Client: The target is universal stress protein UspA: MVRNILVPVDHSSQSTNALEYALEEYSDDNLTVLHVIDVNQIAMYGDEGYRFSEEYIQQLRNRAEELLERTRQTAADHGTVIETELETGPPIQTIHEYIDENDIDHVVMGSHGRSGASRILLGSVAEAVTRRSPVPVTIVR
The starting nanobody is: QLQLVESGGGLVQAGGSMRLSCAASRNFGKFIVGWHRQAPGKQRELVAKILYIFTLYADSVKGRFTISRDNTKNTVYLQMNSLKVEDTAVYYCAAKDISSQEEYWGQGTQVTVSS

Consultant: All structures and binding effects here are predictions from modelled interfaces, not measurements.

Client: Numbering each chain sequentially, does Leu51→Asp + Tyr52→Phe + Ile98→Lys make the nanobody a better or worse binder?

Consultant: A far worse one, by prediction. Leu51 lies against the target's Ile42 and Phe52, and Ile98 against its Ile57 and Thr88, while Tyr52 only grazes its Asn40. The variant cannot be placed reliably. Charges probably suit these largely nonpolar sites poorly.

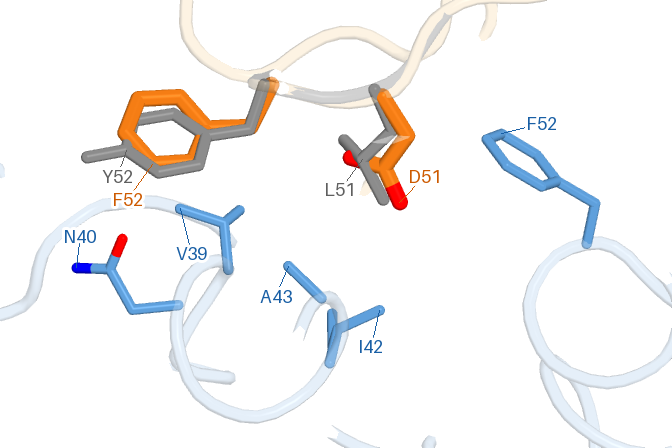
Tyr52→Phe and Leu51→Asp are overlaid on the parent pose, with old side chains gray, new ones orange, and target residues including Ile42 and Phe52 blue. Throughout, dashed lines are the polar contacts of just the one model drawn; the text counts only contacts that most of the models share.

Client: With Lys30→Asn + Phe54→His + Ser99→His, would binding get stronger?

Consultant: No, it is predicted to weaken greatly. In the parent sequence, Lys30 forms a salt bridge with target Glu87, Phe54 touches target Ala43, and Ser99 hydrogen-bonds to the target's Glu87–Thr88 strand. No dependable pose emerges, but asparagine lacks lysine's charge, and histidine may not fit serine's place.

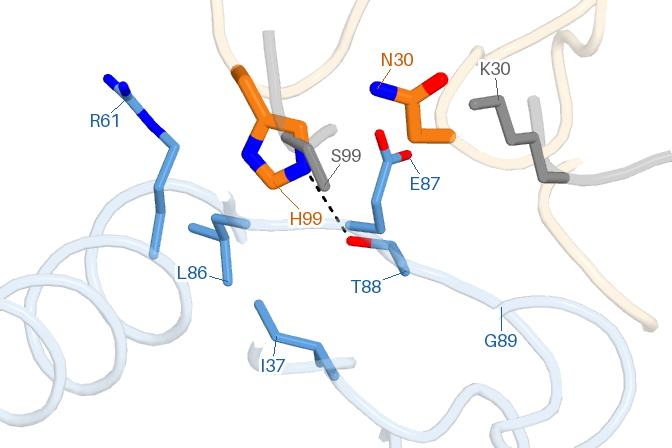
Ser99→His and Lys30→Asn appear near target Arg61, Glu87 and Thr88.

Client: What does Lys30→His + Thr55→Ile + Leu56→Val do to the strength of the complex?

Consultant: It sharply weakens the modelled complex. Leu56 rests on target Glu48 and Phe52, which Thr55 only brushes. The new contacts are uncertain, though valine has less reach, and a mostly neutral histidine would poorly replace Lys30 opposite target Glu87.

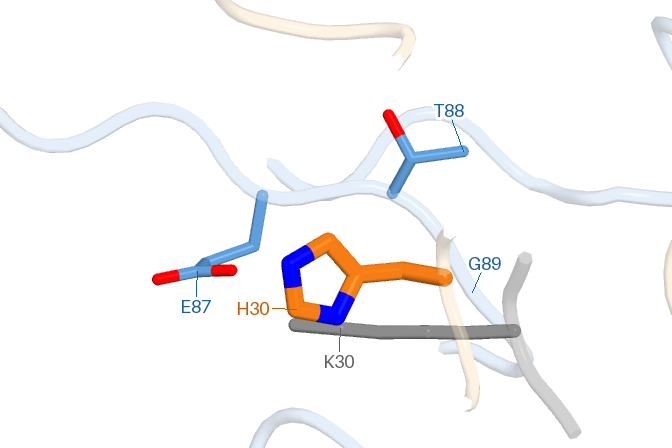
Lys30→His appears near target Glu87, Thr88 and Gly89.

Client: Is the binder better or worse with Leu51→Arg + Phe54→Ser + Ile98→Met?

Consultant: Much worse in the prediction, with no trustworthy pose. All three original side chains provide nonpolar contact. Arginine plausibly suits the target's Ile42 and Phe52 badly, while serine gives up the ring beside its Ala43.

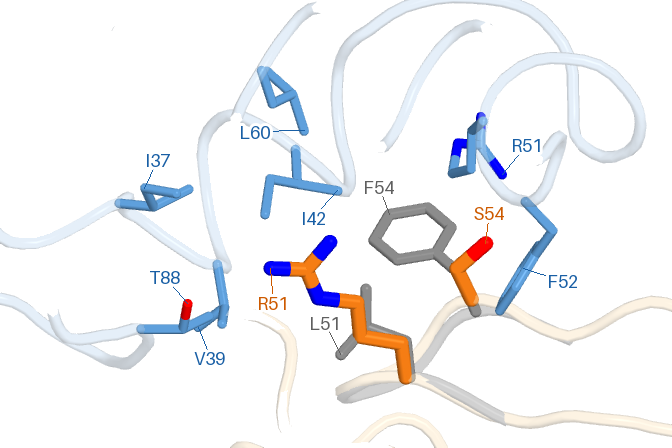
Leu51→Arg and Phe54→Ser are overlaid on the parent pose near target Val39, Ile42 and Phe52.

Client: Would Phe54→Trp + Ser99→Tyr tighten binding?

Consultant: No, predicted binding falls steeply, and the variant's placement is unclear. Small Ser99 nestles against target Leu86 and Glu87, where tyrosine may be too bulky. Tryptophan could also crowd target Ala43.

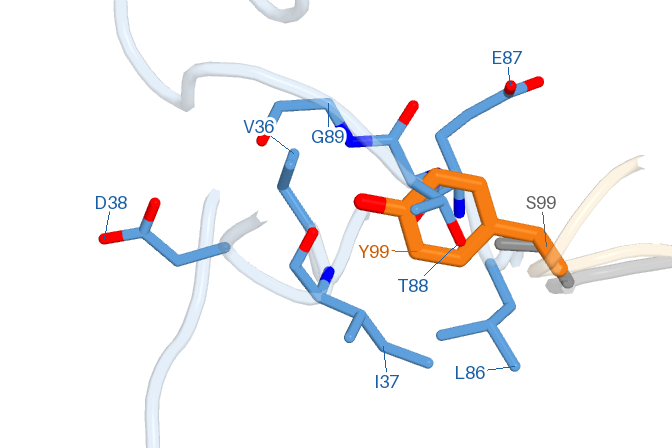
Ser99→Tyr is overlaid on the parent pose near target Leu86, Glu87 and Thr88.

Client: How does Thr55→Arg + Ile98→Phe + Gln101→Met affect the complex?

Consultant: It is predicted to weaken it. Thr55 makes little contact, Ile98 meets target Ile57 and Thr88, and Gln101 leans on target Arg61. A rigid ring may fit poorly at 98, but without a reliable pose that remains a guess.

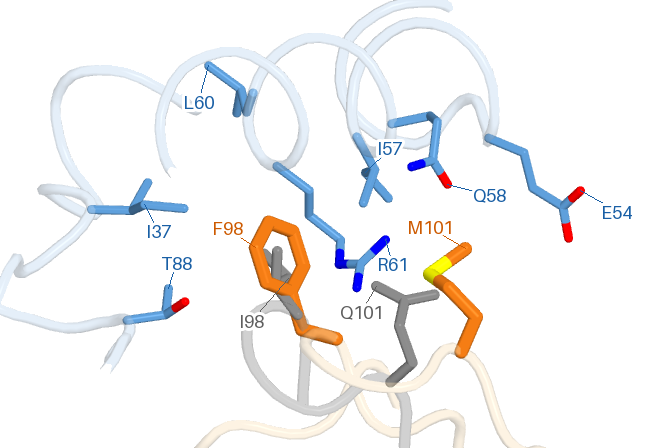
Ile98→Phe and Gln101→Met appear near target Ile57, Arg61 and Thr88.

Client: Does Lys30→His + Thr55→Ile give a better or worse binder?

Consultant: A far worse one is predicted, with no settled pose. The earlier loss with this pair therefore does not require Leu56→Val. Losing the salt bridge to target Glu87 is a likely cause, although Thr55→Ile cannot be excluded.

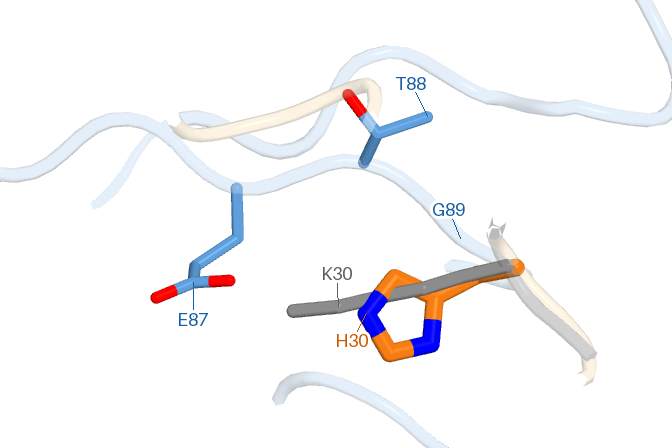
Lys30→His is overlaid on the parent pose near target Glu87.

Client: If the binder carried Tyr52→Asn + Phe54→Tyr + Asp97→Gly, would it bind more strongly?

Consultant: No, predicted binding stays about the same. Asn52 hydrogen-bonds to target Asn40, Tyr54 reaches target Phe52 as well as Ala43, and the Gly97 backbone bonds to target Arg61, where aspartate has no steady contact. However, Ser99 loses its bond to the target's Thr88 backbone, perhaps offsetting these gains. The parent sequence remains the starting one.

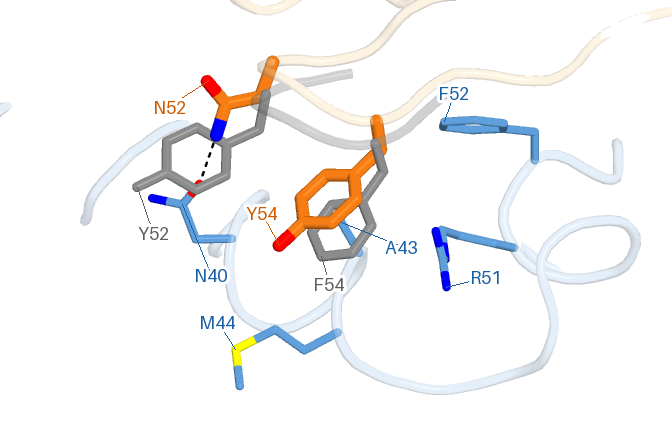
Phe54→Tyr and Tyr52→Asn appear near target Asn40, Ala43 and Phe52.

Client: What does Lys30→Tyr + Ser99→Glu + Gln101→Tyr do to binding strength?

Consultant: It lowers it greatly in the prediction, leaving the pose unresolved. Target Glu87 would lose its partner Lys30 and gain a negative neighbour at binder position 99, possibly turning attraction into repulsion.

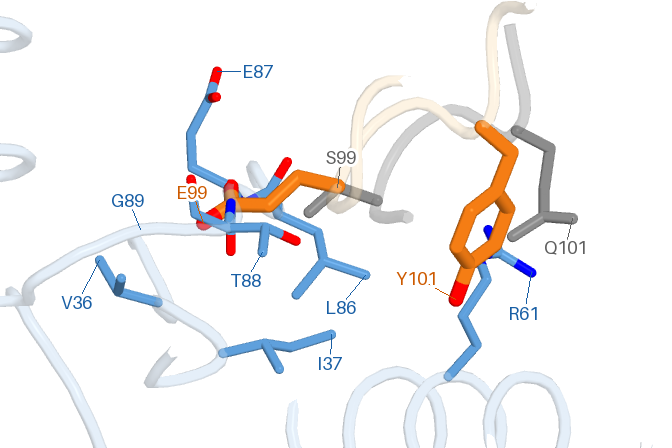
Ser99→Glu and Gln101→Tyr are overlaid on the parent pose near target Arg61 and Glu87.

Client: Is Tyr52→Arg + Ser99→Asn better or worse for the binder?

Consultant: Far worse, as computed, and the new contacts cannot be assigned. Tyr52 hardly engages the target, whereas Ser99 bonds to both the backbone and side chain of target Thr88. That suggests the serine matters, though the added arginine could also hurt.

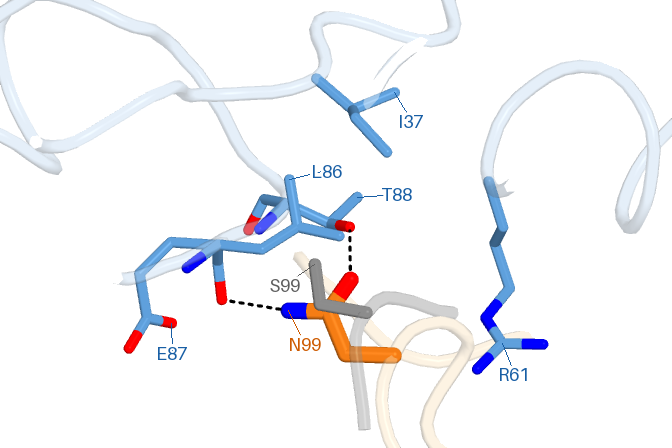
Ser99→Asn appears near target Leu86, Glu87 and Thr88.

Client: Would Ile32→Arg + Lys49→Ile + Ser99→Gly strengthen binding?

Consultant: No, it is expected to weaken severely, with no credible pose. Ile32 and Lys49 both flank target Phe52, and replacing them may disturb the fit around that ring. Glycine also removes Ser99's hydrogen-bonding hydroxyl.

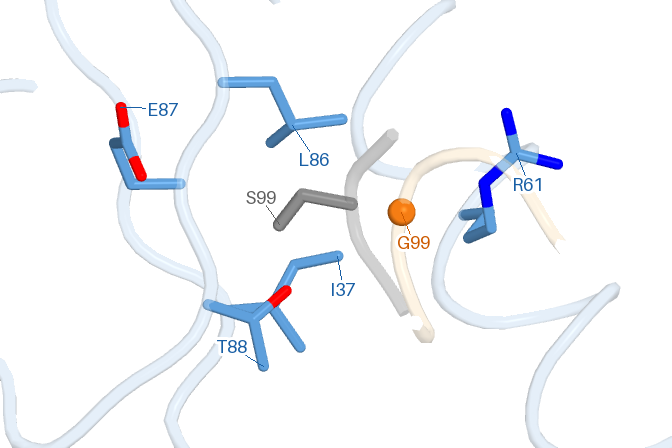
Ser99→Gly appears near target Arg61, Glu87 and Thr88.

Client: What happens to the complex with Ile32→Leu + Ile53→Glu + Gln101→Gly?

Consultant: It is predicted to become much stronger, and this becomes the parent sequence. Leu32 keeps target Phe52 but loses Ile57, neither residue at 53 makes steady contact, and Gly101 gives up most contact with target Arg61. Those changes do not explain the gain. Elsewhere, Tyr52 now meets target Gly89 and bonds to the Thr88 backbone, while Ile98 reaches target Ile42. The loops may settle better, but no single substitution can be credited.

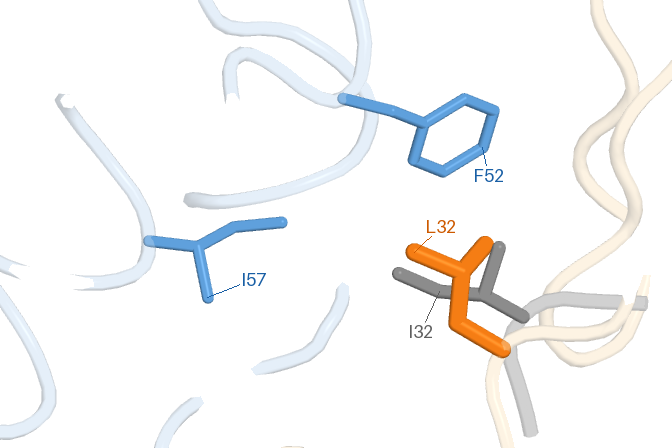
Ile32→Leu appears near target Phe52 and Ile57.

Client: Does Lys49→Trp + Leu56→Tyr + Ile98→Gln make this binder better or worse?

Consultant: Much worse, by prediction, and its placement is uncertain. Lys49 and Leu56 already touch target Phe52, so large rings may crowd it. Glutamine would bring a polar amide to where Ile98 meets target Ile42 and Ile57.

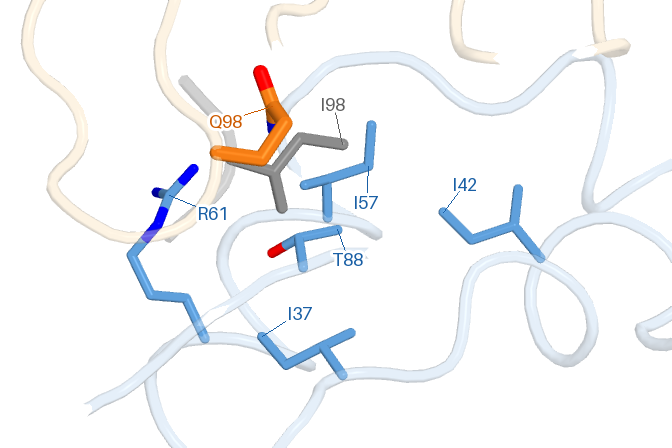
Ile98→Gln appears near target Ile42, Ile57 and Arg61.

Client: With Tyr52→Phe + Ser100→Lys, would binding get stronger?

Consultant: Yes, predicted binding strengthens, and both substitutions join the parent sequence. The binder's Phe52 loses tyrosine's hydrogen bond but lies against target Val39, Thr88, Gly89 and Pro90, suggesting that the ring suffices. Lys100 keeps serine's backbone bond to target Arg61, and Lys30 gains a salt bridge with target Glu97. Either substitution could be responsible. Tyr52→Phe also appears in the first trial, so a poor combination need not condemn each member.

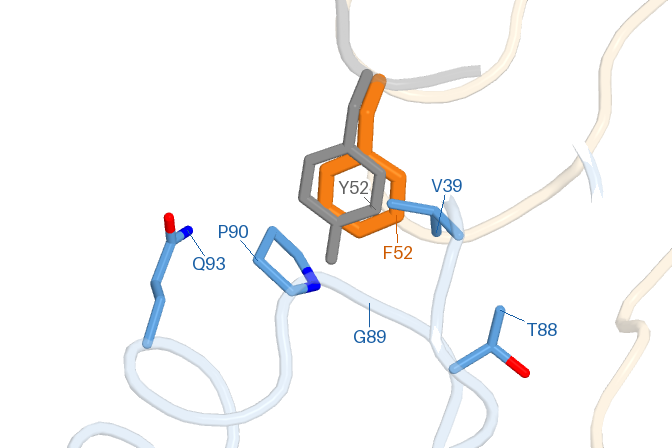
Tyr52→Phe appears near target Val39, Thr88, Gly89 and Pro90.

Client: What does Leu51→Ile + Ser99→Asn + Lys100→Gln do to the complex?

Consultant: It greatly weakens it in the prediction. Ile51 keeps leucine's partners. Asn99 retains some strand contacts but loses the bonds to target Arg61 and the Thr88 backbone. Gln100 also loses the Arg61 bond, and Phe54 leaves target Phe52. The thinner hydrogen-bond network is a plausible cause.

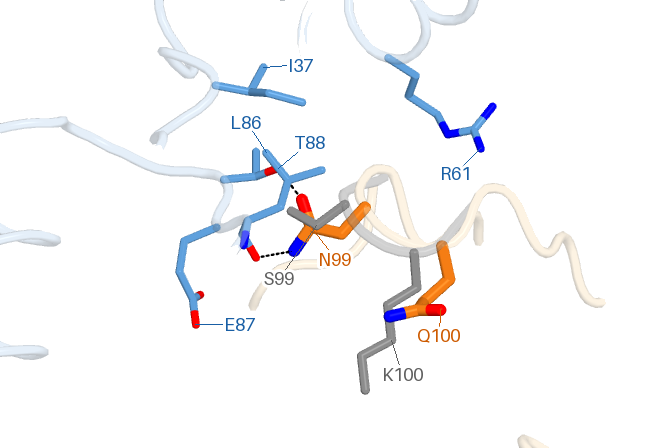
Ser99→Asn and Lys100→Gln appear near target Arg61, Leu86 and Thr88.

Client: Is the binder better or worse with Leu51→Thr + Phe52→Gln + Leu56→Trp?

Consultant: Far worse, as modelled, with no dependable pose. Leu51 and the binder's Phe52 both cover target Val39 and nearby nonpolar surface, which polar replacements probably match poorly. Tryptophan may also overfill Leu56's place beside target Phe52.

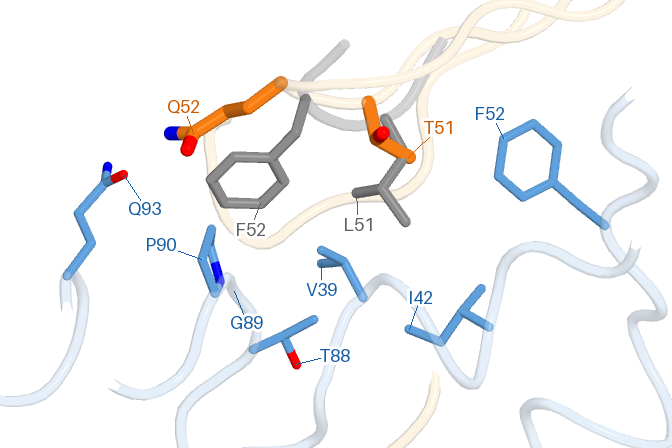
Phe52→Gln and Leu51→Thr are overlaid on the parent pose near target Val39, Ile42 and Pro90.

Client: Which design is best overall?

Consultant: The one carrying Ile32→Leu + Tyr52→Phe + Ile53→Glu + Ser100→Lys + Gln101→Gly. Its interface is confidently modelled, and it is predicted to bind far better than the start: QLQLVESGGGLVQAGGSMRLSCAASRNFGKFLVGWHRQAPGKQRELVAKILFEFTLYADSVKGRFTISRDNTKNTVYLQMNSLKVEDTAVYYCAAKDISKGEEYWGQGTQVTVSS

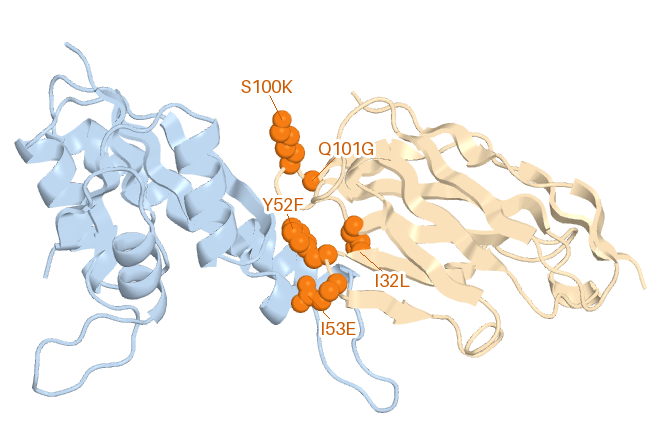
The final complex shows the target in pale blue and the binder in pale orange, with side chains that differ from the start as orange spheres.

Client: What does this target want from a binder?

Consultant: The predictions favor nonpolar cover around target Phe52, supplied by the binder's Leu32, Leu51, Phe54 and Leu56 alongside Lys49, and an aromatic ring at binder position 52 against target Val39 and Pro90. In CDR3, they favor aliphatic Ile98 against target Ile57, small polar Ser99 bonding to the target's Leu86–Thr88 strand, and a backbone that bonds to target Arg61. Positive Lys30 complements target Glu87 and Glu97.

They disfavor replacing Ser99 or Ile98, removing the charge at 30, putting polar residues at 51, or adding large rings at 49 and 56. Every trial combines substitutions, so each preference remains an inference.